# A minibinder against a rice BURP domain

We started with a 71-residue minibinder that laid one strand alongside a strand of its target and rested two helices on the neighbouring surface. That target was the BURP domain of BURP domain-containing protein 16 from Oryza sativa subsp. japonica.

The target: FFREQELKEGNVVRMPDIANELTTARSSFLPRSIADRIPFKAEAVKSLFGLEPNTTLAKAVDETVAQCQSSPSKGETKRCVTSAEDMIDFAVAMLGDDIVVRSTVLPNGPGESIMIGKVKGINGGKITSSVSCHEYLFPYMVYYCHSVPKIRVYEAEILSVQTKEKINSGVAICHIDTSAWNAGHPAFVALGGKPGQNKVCHWIFNGSMTWVIA

The starting binder: MPLSDEEVTEAAPKVWIIPDPEGEIDTLVLINASGKKYRVLDGKSAADFVLRKFATSPVSLEFAKKLIKKL

Co-folded model of the target and the binder:
């Protein structure tokens, strides 16, 4: 996490440890007609996949189904999607037909500080909405998608501090209004402050993607 | 009646990238088994990542074939 004012050319910022977020559990979405036949219930999924009780994957099934079925935060619309078509349909329902998918591809982050290069606000840096989708641990591919209002989306060059050479381009989301966030949210641990006091920015990495109005 | 291996294979969508050599945004096209065409814009930062998730891989296809026999 970082503050929006830190997203300026020449600034040195600390990258999070990316290695912990990588998963290879499922390579792609199932065909929709196959995924739709699977009841989205923890016991049905555990039985279908032959998962023994108290295994890591059996617990992950319980947790993922619970997260998918939990009530949305105030002002949030959310959905777990089990196919590419359902993800696109959800993004279109929230944002309209004219949308762009973006992510940050970092095969190996530096694990330390990076320098910000050129910064470009998507849609001129206007406050907008997006649909952010995150891969959850499950026996087949499932993404948790939620609409995120009152954000700015940036594309920024990520440079080596030592060489000044471009490592990659990154996509960052800055949340303008955090008033509905849980007070224990890791962003407030990392940055200090309280819900509604801080704008919070974070990078969109592998395993996650964001859909924005084109 | 469970789907045959051939029917499972045909359930997979066709997905590809149409690159824009002069722009910064590509087009991702998905045509599903019912013939519905999805066209979305793909920021070049996401191109291969999104393609790999949306196109049913050989591993996921073989898994789907086994799975359908239990349903």
């Amino acid at each position: 996490f970082f503050r929006e004012q830190e997203l300026k050319e020449g600034n040195v910022v600390r990258m999070p440890d990316i290695a912990n977020e990588l998963t290879t559990a499922r390579s792609s979405f199932l065909p929709r007609s196959i995924a739709d036949r699977i009841p989205f219930k923890a016991e049905a999924v555990k039985s279908l996949f032959g998962l023994e009780p108290n295994t890591t994957l059996a617990k992950a099934v319980d947790e993922t189904v619970a997260q998918c079925q939990s009530s949305p935060s105030k002002g949030e619309t959310k959905r777990c999607v089990t196919s590419a078509e359902d993800m696109i349909d959800f993004a279109v329902a929230m944002l309209g037909d004219d949308i762009v998918v973006r992510s940050t591809v970092l095969p190996n982050g530096p694990g330390e500080s990076i320098m910000i290069g050129k910064v470009k606000g998507i849609n001129g840096g206007k406050i907008t909405s997006s649909v952010s989708c995150h891969e959850y641990l499950f026996p087949y591919m499932v993404y948790y998608c939620h609409s995120v209002p009152k954000i700015r989306v940036y594309e920024a060059e990520i440079l080596s501090v030592q060489t000044k050479e471009k490592i990659n381009s990154g996509v960052a989301i800055c949340h303008i209004d955090t008033s509905a966030w849980n007070a224990g949210h890791p962003a407030f641990v990392a940055l200090g402050g309280k819900p509604g006091q801080n704008k919070v920015c974070h990078w969109i990495f592998n395993g996650s993607m964001t859909w924005v109005i084109a | 009646m469970p789907l045959s291996d051939e029917e499972v294979t045909e359930a997979a969508p066709k997905v590809w990238i149409i690159p824009d050599p002069e722009g910064e945004i590509d087009t991702l096209v998905l045509i599903n088994a019912s013939g519905k065409k999805y066209r979305v814009l793909d920021g070049k930062s996401a191109a291969d990542f999104v393609l790999r998730k949306f196109a049913t891989s050989p591993v996921s296809l073989e898994f789907a074939k086994k799975l359908i026999k239990k349903l």

Every structure and outcome here came from prediction, and none from measurement.

On the binder's third strand, L41 and G43 made backbone hydrogen bonds with target V101. On its second helix, K53 formed a salt bridge with target E135, and F54 sat among target F29, A84, M87, I88 and W211. Binder S57 and S60 hydrogen-bonded to the target's loop at S27 and S28, while the third helix covered target L30, I34, I38, L48 and F49.

At each step, we compared a variant with the baseline, the best design so far.

## 1. N32D+S60T

Due to N32D+S60T, the predicted interaction was severely undermined. No reliable pose emerged. Binder N32 had rested against target E85, so aspartate may have brought charge repulsion, but this step could not separate the mutations.

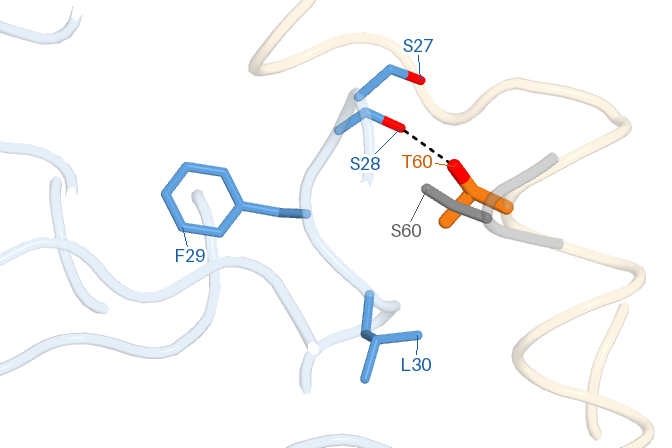
S60T beside target S27 to L30, with the old side chain gray, the new one orange and target residues blue. Throughout, dashed lines are the polar contacts of just the one model drawn; only those that persist from model to model count as bonds in the text.

## 2. G43A+S60T+L67I

In the presence of G43A+S60T+L67I, modelled binding appeared greatly diminished. A43 lost the backbone bond to target V101, although T60 still bonded to the target's serines and I67 retained hydrophobic packing. Weaker strand pairing in this combination was a possible cause.

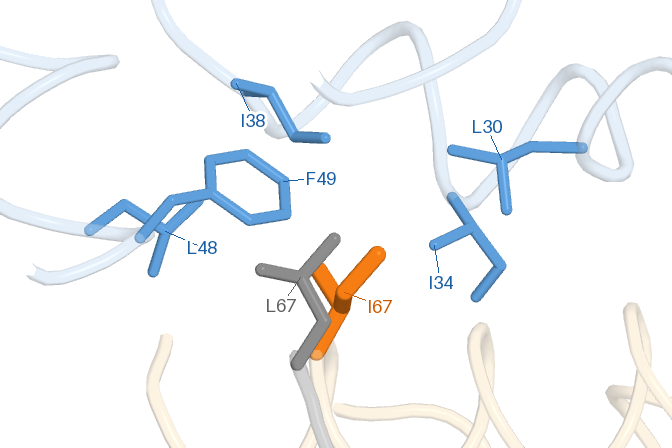
L67I among target L30, I34, I38, L48 and F49.

## 3. A12L+L71S

Versus the baseline, A12L+L71S was predicted to bind far worse, and its placement was uncertain. A12 had only grazed target P31, while L71 had leaned on target R37 and L48. Either added bulk or lost packing could have mattered.

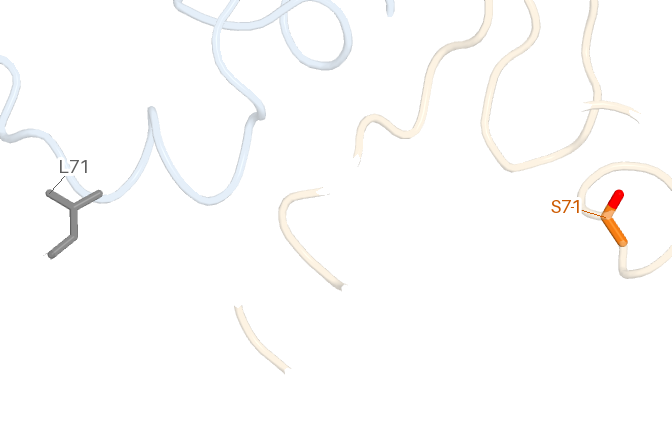
L71S, with the old binder overlaid on the new pose and no target residue near enough to draw.

## 4. I25M+A46D+K70Y

In silico, the I25M+A46D+K70Y variant's affinity declined steeply. A46 had nestled against target R102 and S103, and K70 against target L48. Without a trustworthy new pose, the cause stayed open.

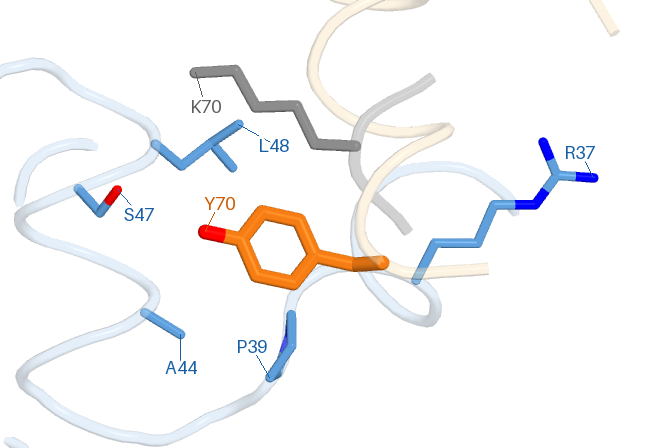
K70Y near target R37, S47 and L48, with the old binder overlaid on the new pose.

## 5. N32Y+S60H

Due to N32Y+S60H, the computed interaction was badly weakened. Y32 added hydrogen bonds to target E85 and D89, and H60 spread along the target's loop from T24 to S28. Binder K36 lost its salt bridge to target D89, but the contacts hardly explained so large a drop.

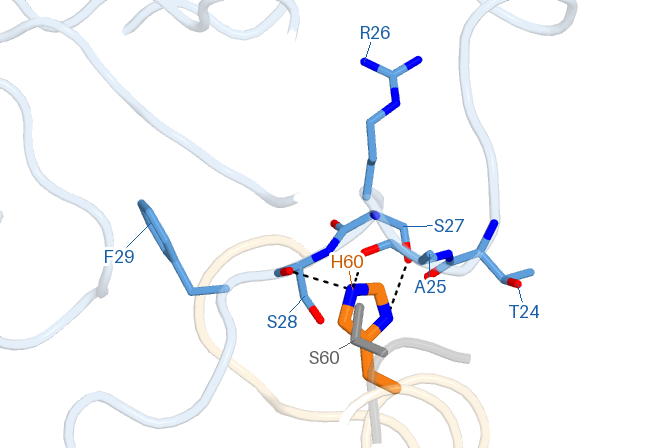
S60H along target T24 to F29.

## 6. F49W+A55N

With F49W+A55N present, predicted binding appeared sharply reduced, leaving no dependable pose. Binder F49 had fitted against target S103, N206, G207 and M209, and A55 had bonded through its backbone to target S28. Either larger side chain might have crowded its site.

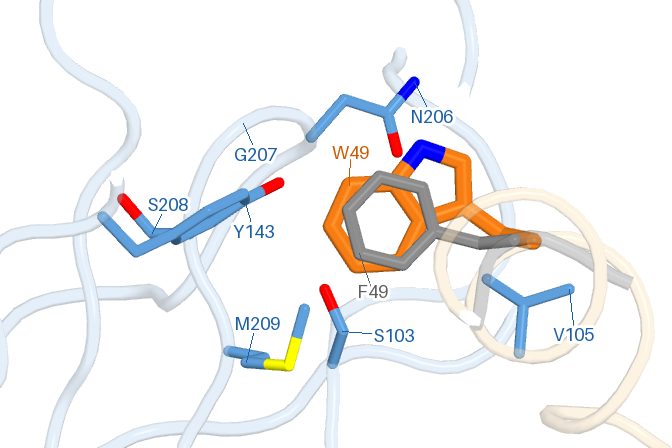
Binder F49W near target S103, N206 and M209.

## 7. L41R+S60A+L67I

Versus the baseline, L41R+S60A+L67I was expected to bind about equally well. R41 gained a salt bridge to target D98, A60 gave up the hydrogen bonds to the target's loop, and I67 kept leucine's partners. Gains and losses may have cancelled, and the start remained our baseline.

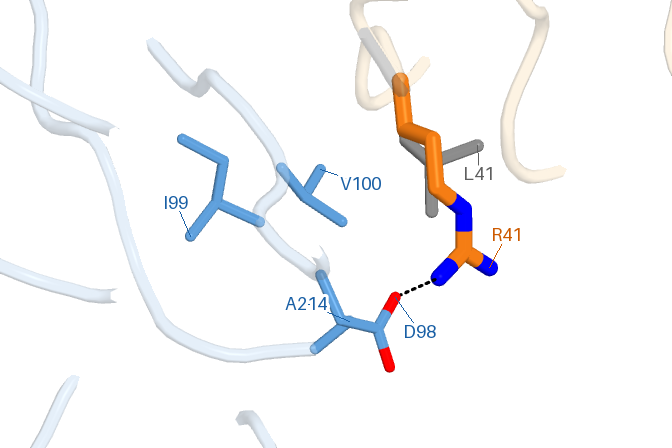
L41R beside target D98, I99 and V100.

## 8. S60T

In silico, the S60T variant's affinity improved over the baseline. Threonine kept a hydroxyl for target S27 and S28 while adding packing against target L30. Its extra methyl probably suited this border between polar and hydrophobic surface. S60T was carried forward, and its result suggested that the drops in steps 1 and 2 depended on the accompanying mutations.

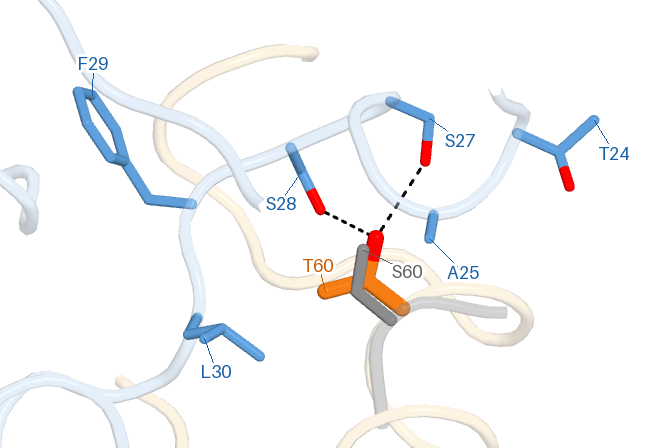
S60T with target S27, S28 and L30.

## 9. T56V

Under T56V, the predicted interaction was essentially undisturbed. Valine, lacking a hydroxyl, lost the hydrogen bond to the backbone of target F29 but still touched target P31. Shape apparently mattered more here than that bond.

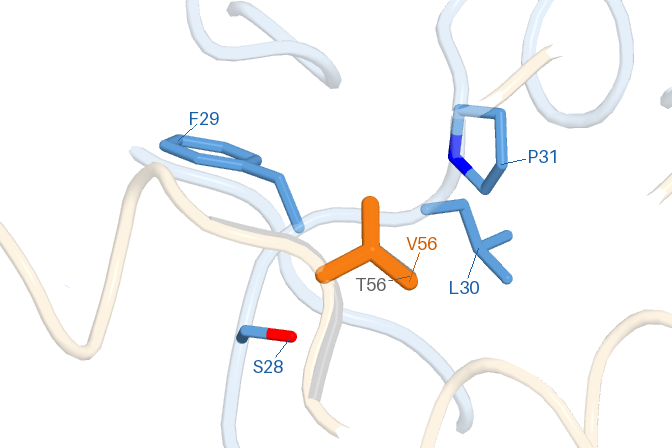
T56V beside target S28 to P31.

## 10. K53H+T56V+L71W

In the presence of K53H+T56V+L71W, computed binding appeared greatly diminished. H53 traded the salt bridge with target E135 for a hydrogen bond to target Y143, and W71 left target L48 for I34. Since T56V alone had been neutral, suspicion fell on the lost charge pair, the bulky tryptophan or both.

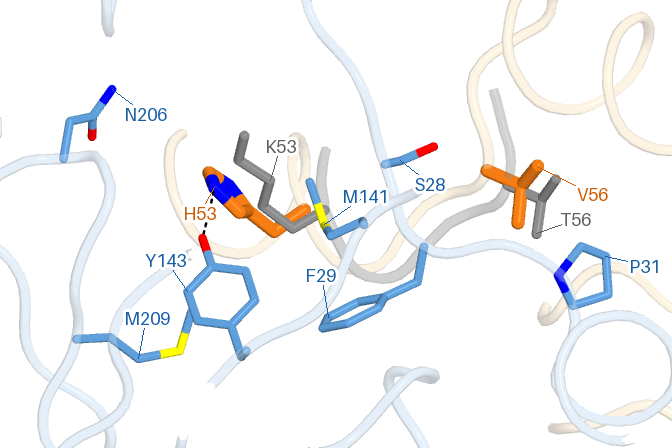
K53H+T56V near target F29, P31, M141 and Y143.

## 11. D42V+V59E

Versus the baseline, D42V+V59E was predicted to bind slightly better, and both mutations were kept. V42 still lay against target V101, whereas E59 lost valine's contact with target T24. Valine favors strands and hydrophobic neighbours, so V42 plausibly helped, though neither mutation was tested alone.

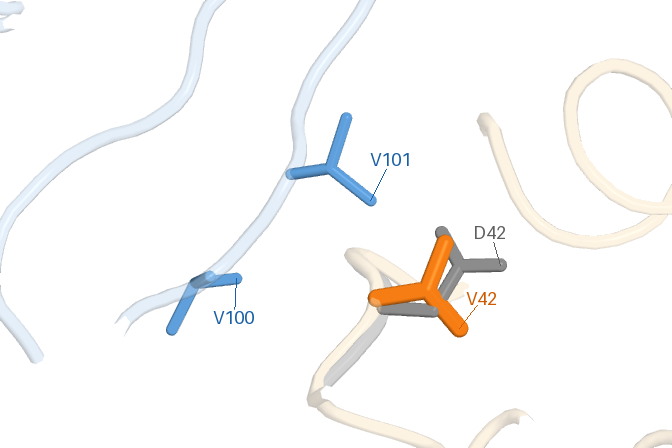
D42V beside target V100 and V101.

## 12. F63L

In silico, the F63L variant's affinity was on par with the baseline. Leucine still covered target L30 and F49, exchanging target Y140 for R26. An aromatic ring seemed dispensable there.

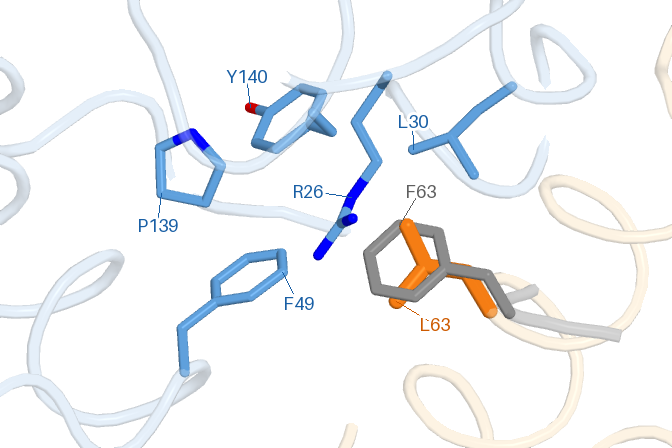
F63L among target R26, L30, F49 and Y140.

## 13. A12V+F49E+F63L

A12V+F49E+F63L left the modelled interaction about unchanged. Binder E49 gave up phenylalanine's broad packing and rested on target N206, while V12 and L63 only brushed the target. New hydrogen bonds from binder N32 and Y38 may have compensated.

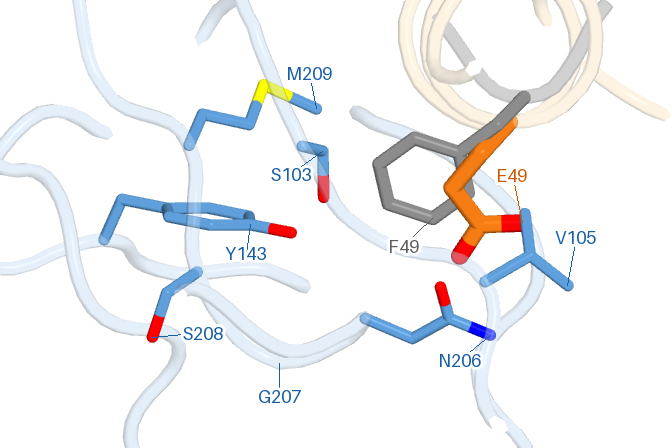
Binder F49E near target S103, V105, N206 and M209.

## 14. L41R+F63L

In the presence of L41R+F63L, predicted binding appeared unaffected. R41 again paired with target D98, and L63 held on to target F49. The salt bridge brought no evident benefit, perhaps because pairing charges costs them contact with water.

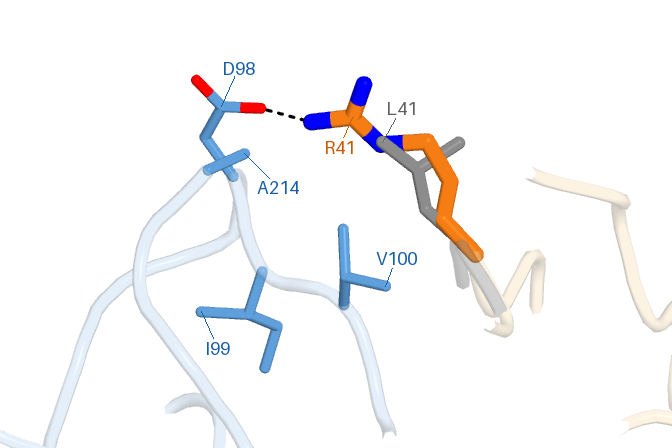
L41R near target D98, V100 and A214.

## 15. L41E+D48E

Versus the baseline, L41E+D48E was computed to bind about as well. E48 had no lasting target contact. E41 put a like charge beside target D98, yet preserved the packing on target V100 and the backbone bond to V101. Those contacts, shared by leucine and arginine, seemed to matter more than charge.

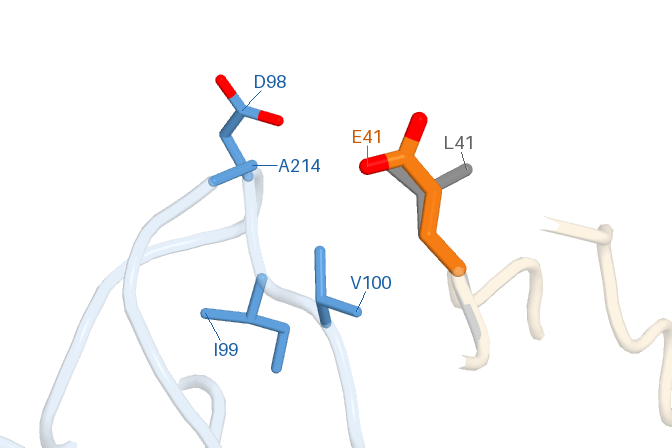
L41E beside target D98, I99 and V100.

## 16. G43A+L67I+I68N

In silico, the G43A+L67I+I68N variant's affinity improved, making it the new baseline. A43 kept the backbone bond to target V101 and touched R102. I67 shifted from target L48 toward L30 and I34, and N68 replaced packing on target R37 with a hydrogen bond.

G43A and L67I had also appeared in step 2, where that backbone bond was lost. The surrounding sequence, now including binder V42, E59 and N68, probably made the difference, but no single mutation could take the credit.

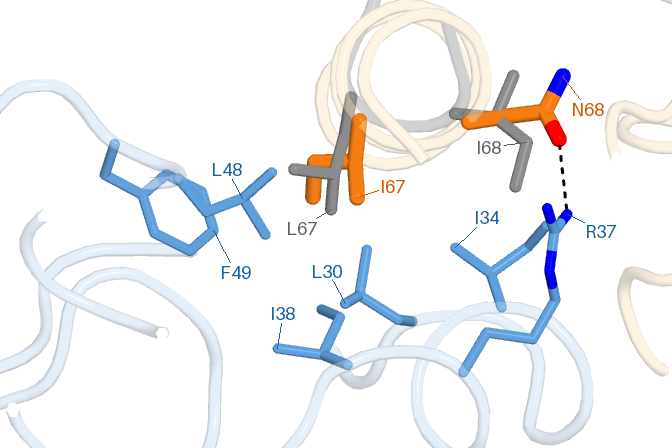
L67I+I68N among target L30, I34, R37, I38 and F49.

## 17. L30F

With binder L30F, the predicted interaction was largely undisturbed. The ring stayed against target E85 and also reached A84, so this site seemed to accept extra bulk without rewarding it.

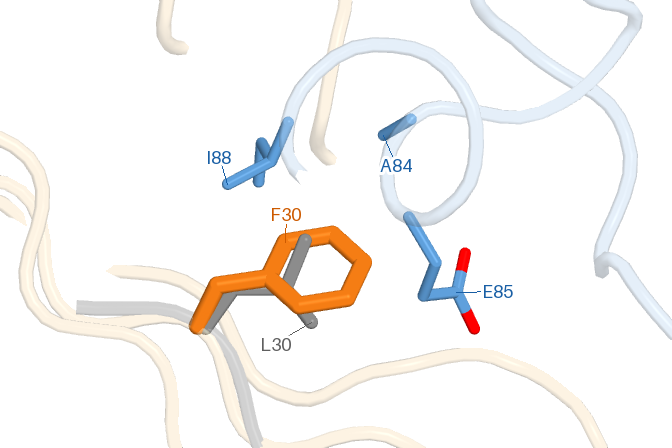
Binder L30F beside target A84, E85 and I88.

## 18. A43L+S57L

In the presence of A43L+S57L, modelled binding appeared drastically diminished, with no convincing pose. L43 may have crowded the paired strands, and L57 lacked the hydroxyl that had bonded to target S27 and S28. Either could have been responsible.

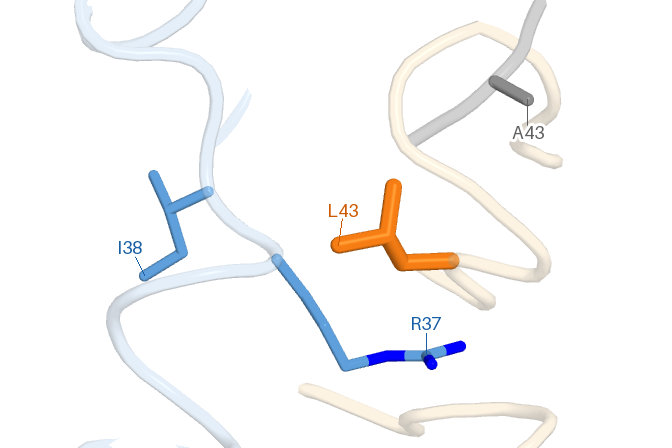
A43L near target R37 and I38, with the old binder overlaid on the new pose.

## 19. S45T

Versus the baseline, S45T was predicted to bind worse. Serine had made a backbone hydrogen bond to target N168 and lain against S169, whereas threonine merely skimmed target V105 and E155. Its branched side chain probably shifted this binder loop.

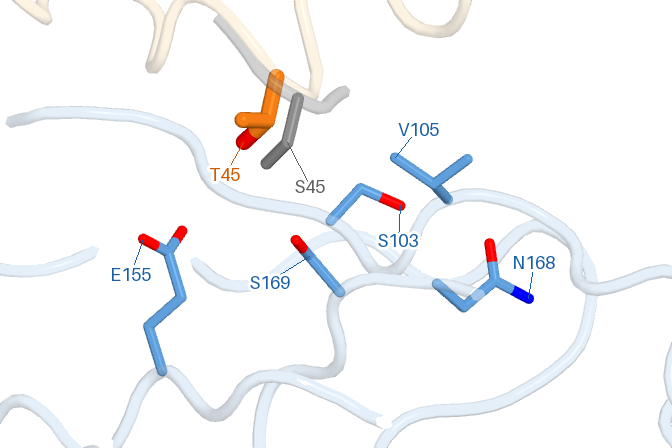
S45T near target V105, E155, N168 and S169.

## What the predictions favored

The best design came from step 16. It carried D42V+G43A+V59E+S60T+L67I+I68N, had a confidently modelled interface and was predicted to bind far better than the start.

Its sequence: MPLSDEEVTEAAPKVWIIPDPEGEIDTLVLINASGKKYRVLVAKSAADFVLRKFATSPETLEFAKKINKKL

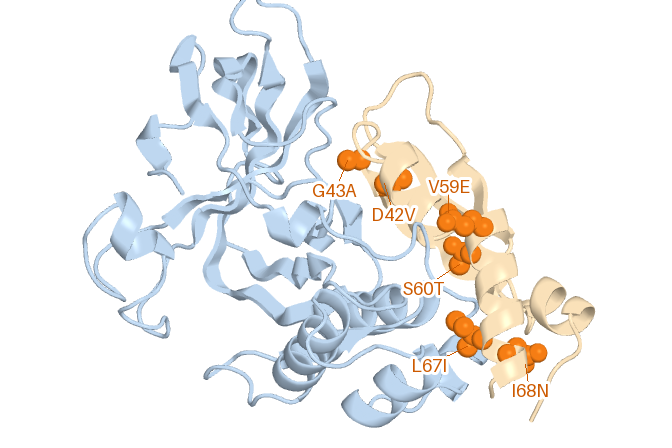
The final complex, with the target pale blue, the binder pale orange and side chains changed from the start as orange spheres.

The predictions favored a binder strand paired with target V101 through positions 41 and 43. Position 41 tolerated either charge, and the best design followed it with valine and a small alanine. Serine was preferred at binder 45 and threonine at 60, where it met both polar and hydrophobic partners.

Binder F54 occupied a hydrophobic patch, though it was never varied. The best design also kept K53 for target E135 and S57 for the target's serine loop. Its third helix and tail offered hydrophobic side chains at 63, 67 and 71, with a polar N68 facing target R37.

The predictions argued against threonine at binder 45. Less certainly, because these came in combinations, they warned against aspartate at 32 or 46, bulky residues at 43, 57 or 60, tryptophan at 49, and replacing K53 or L71.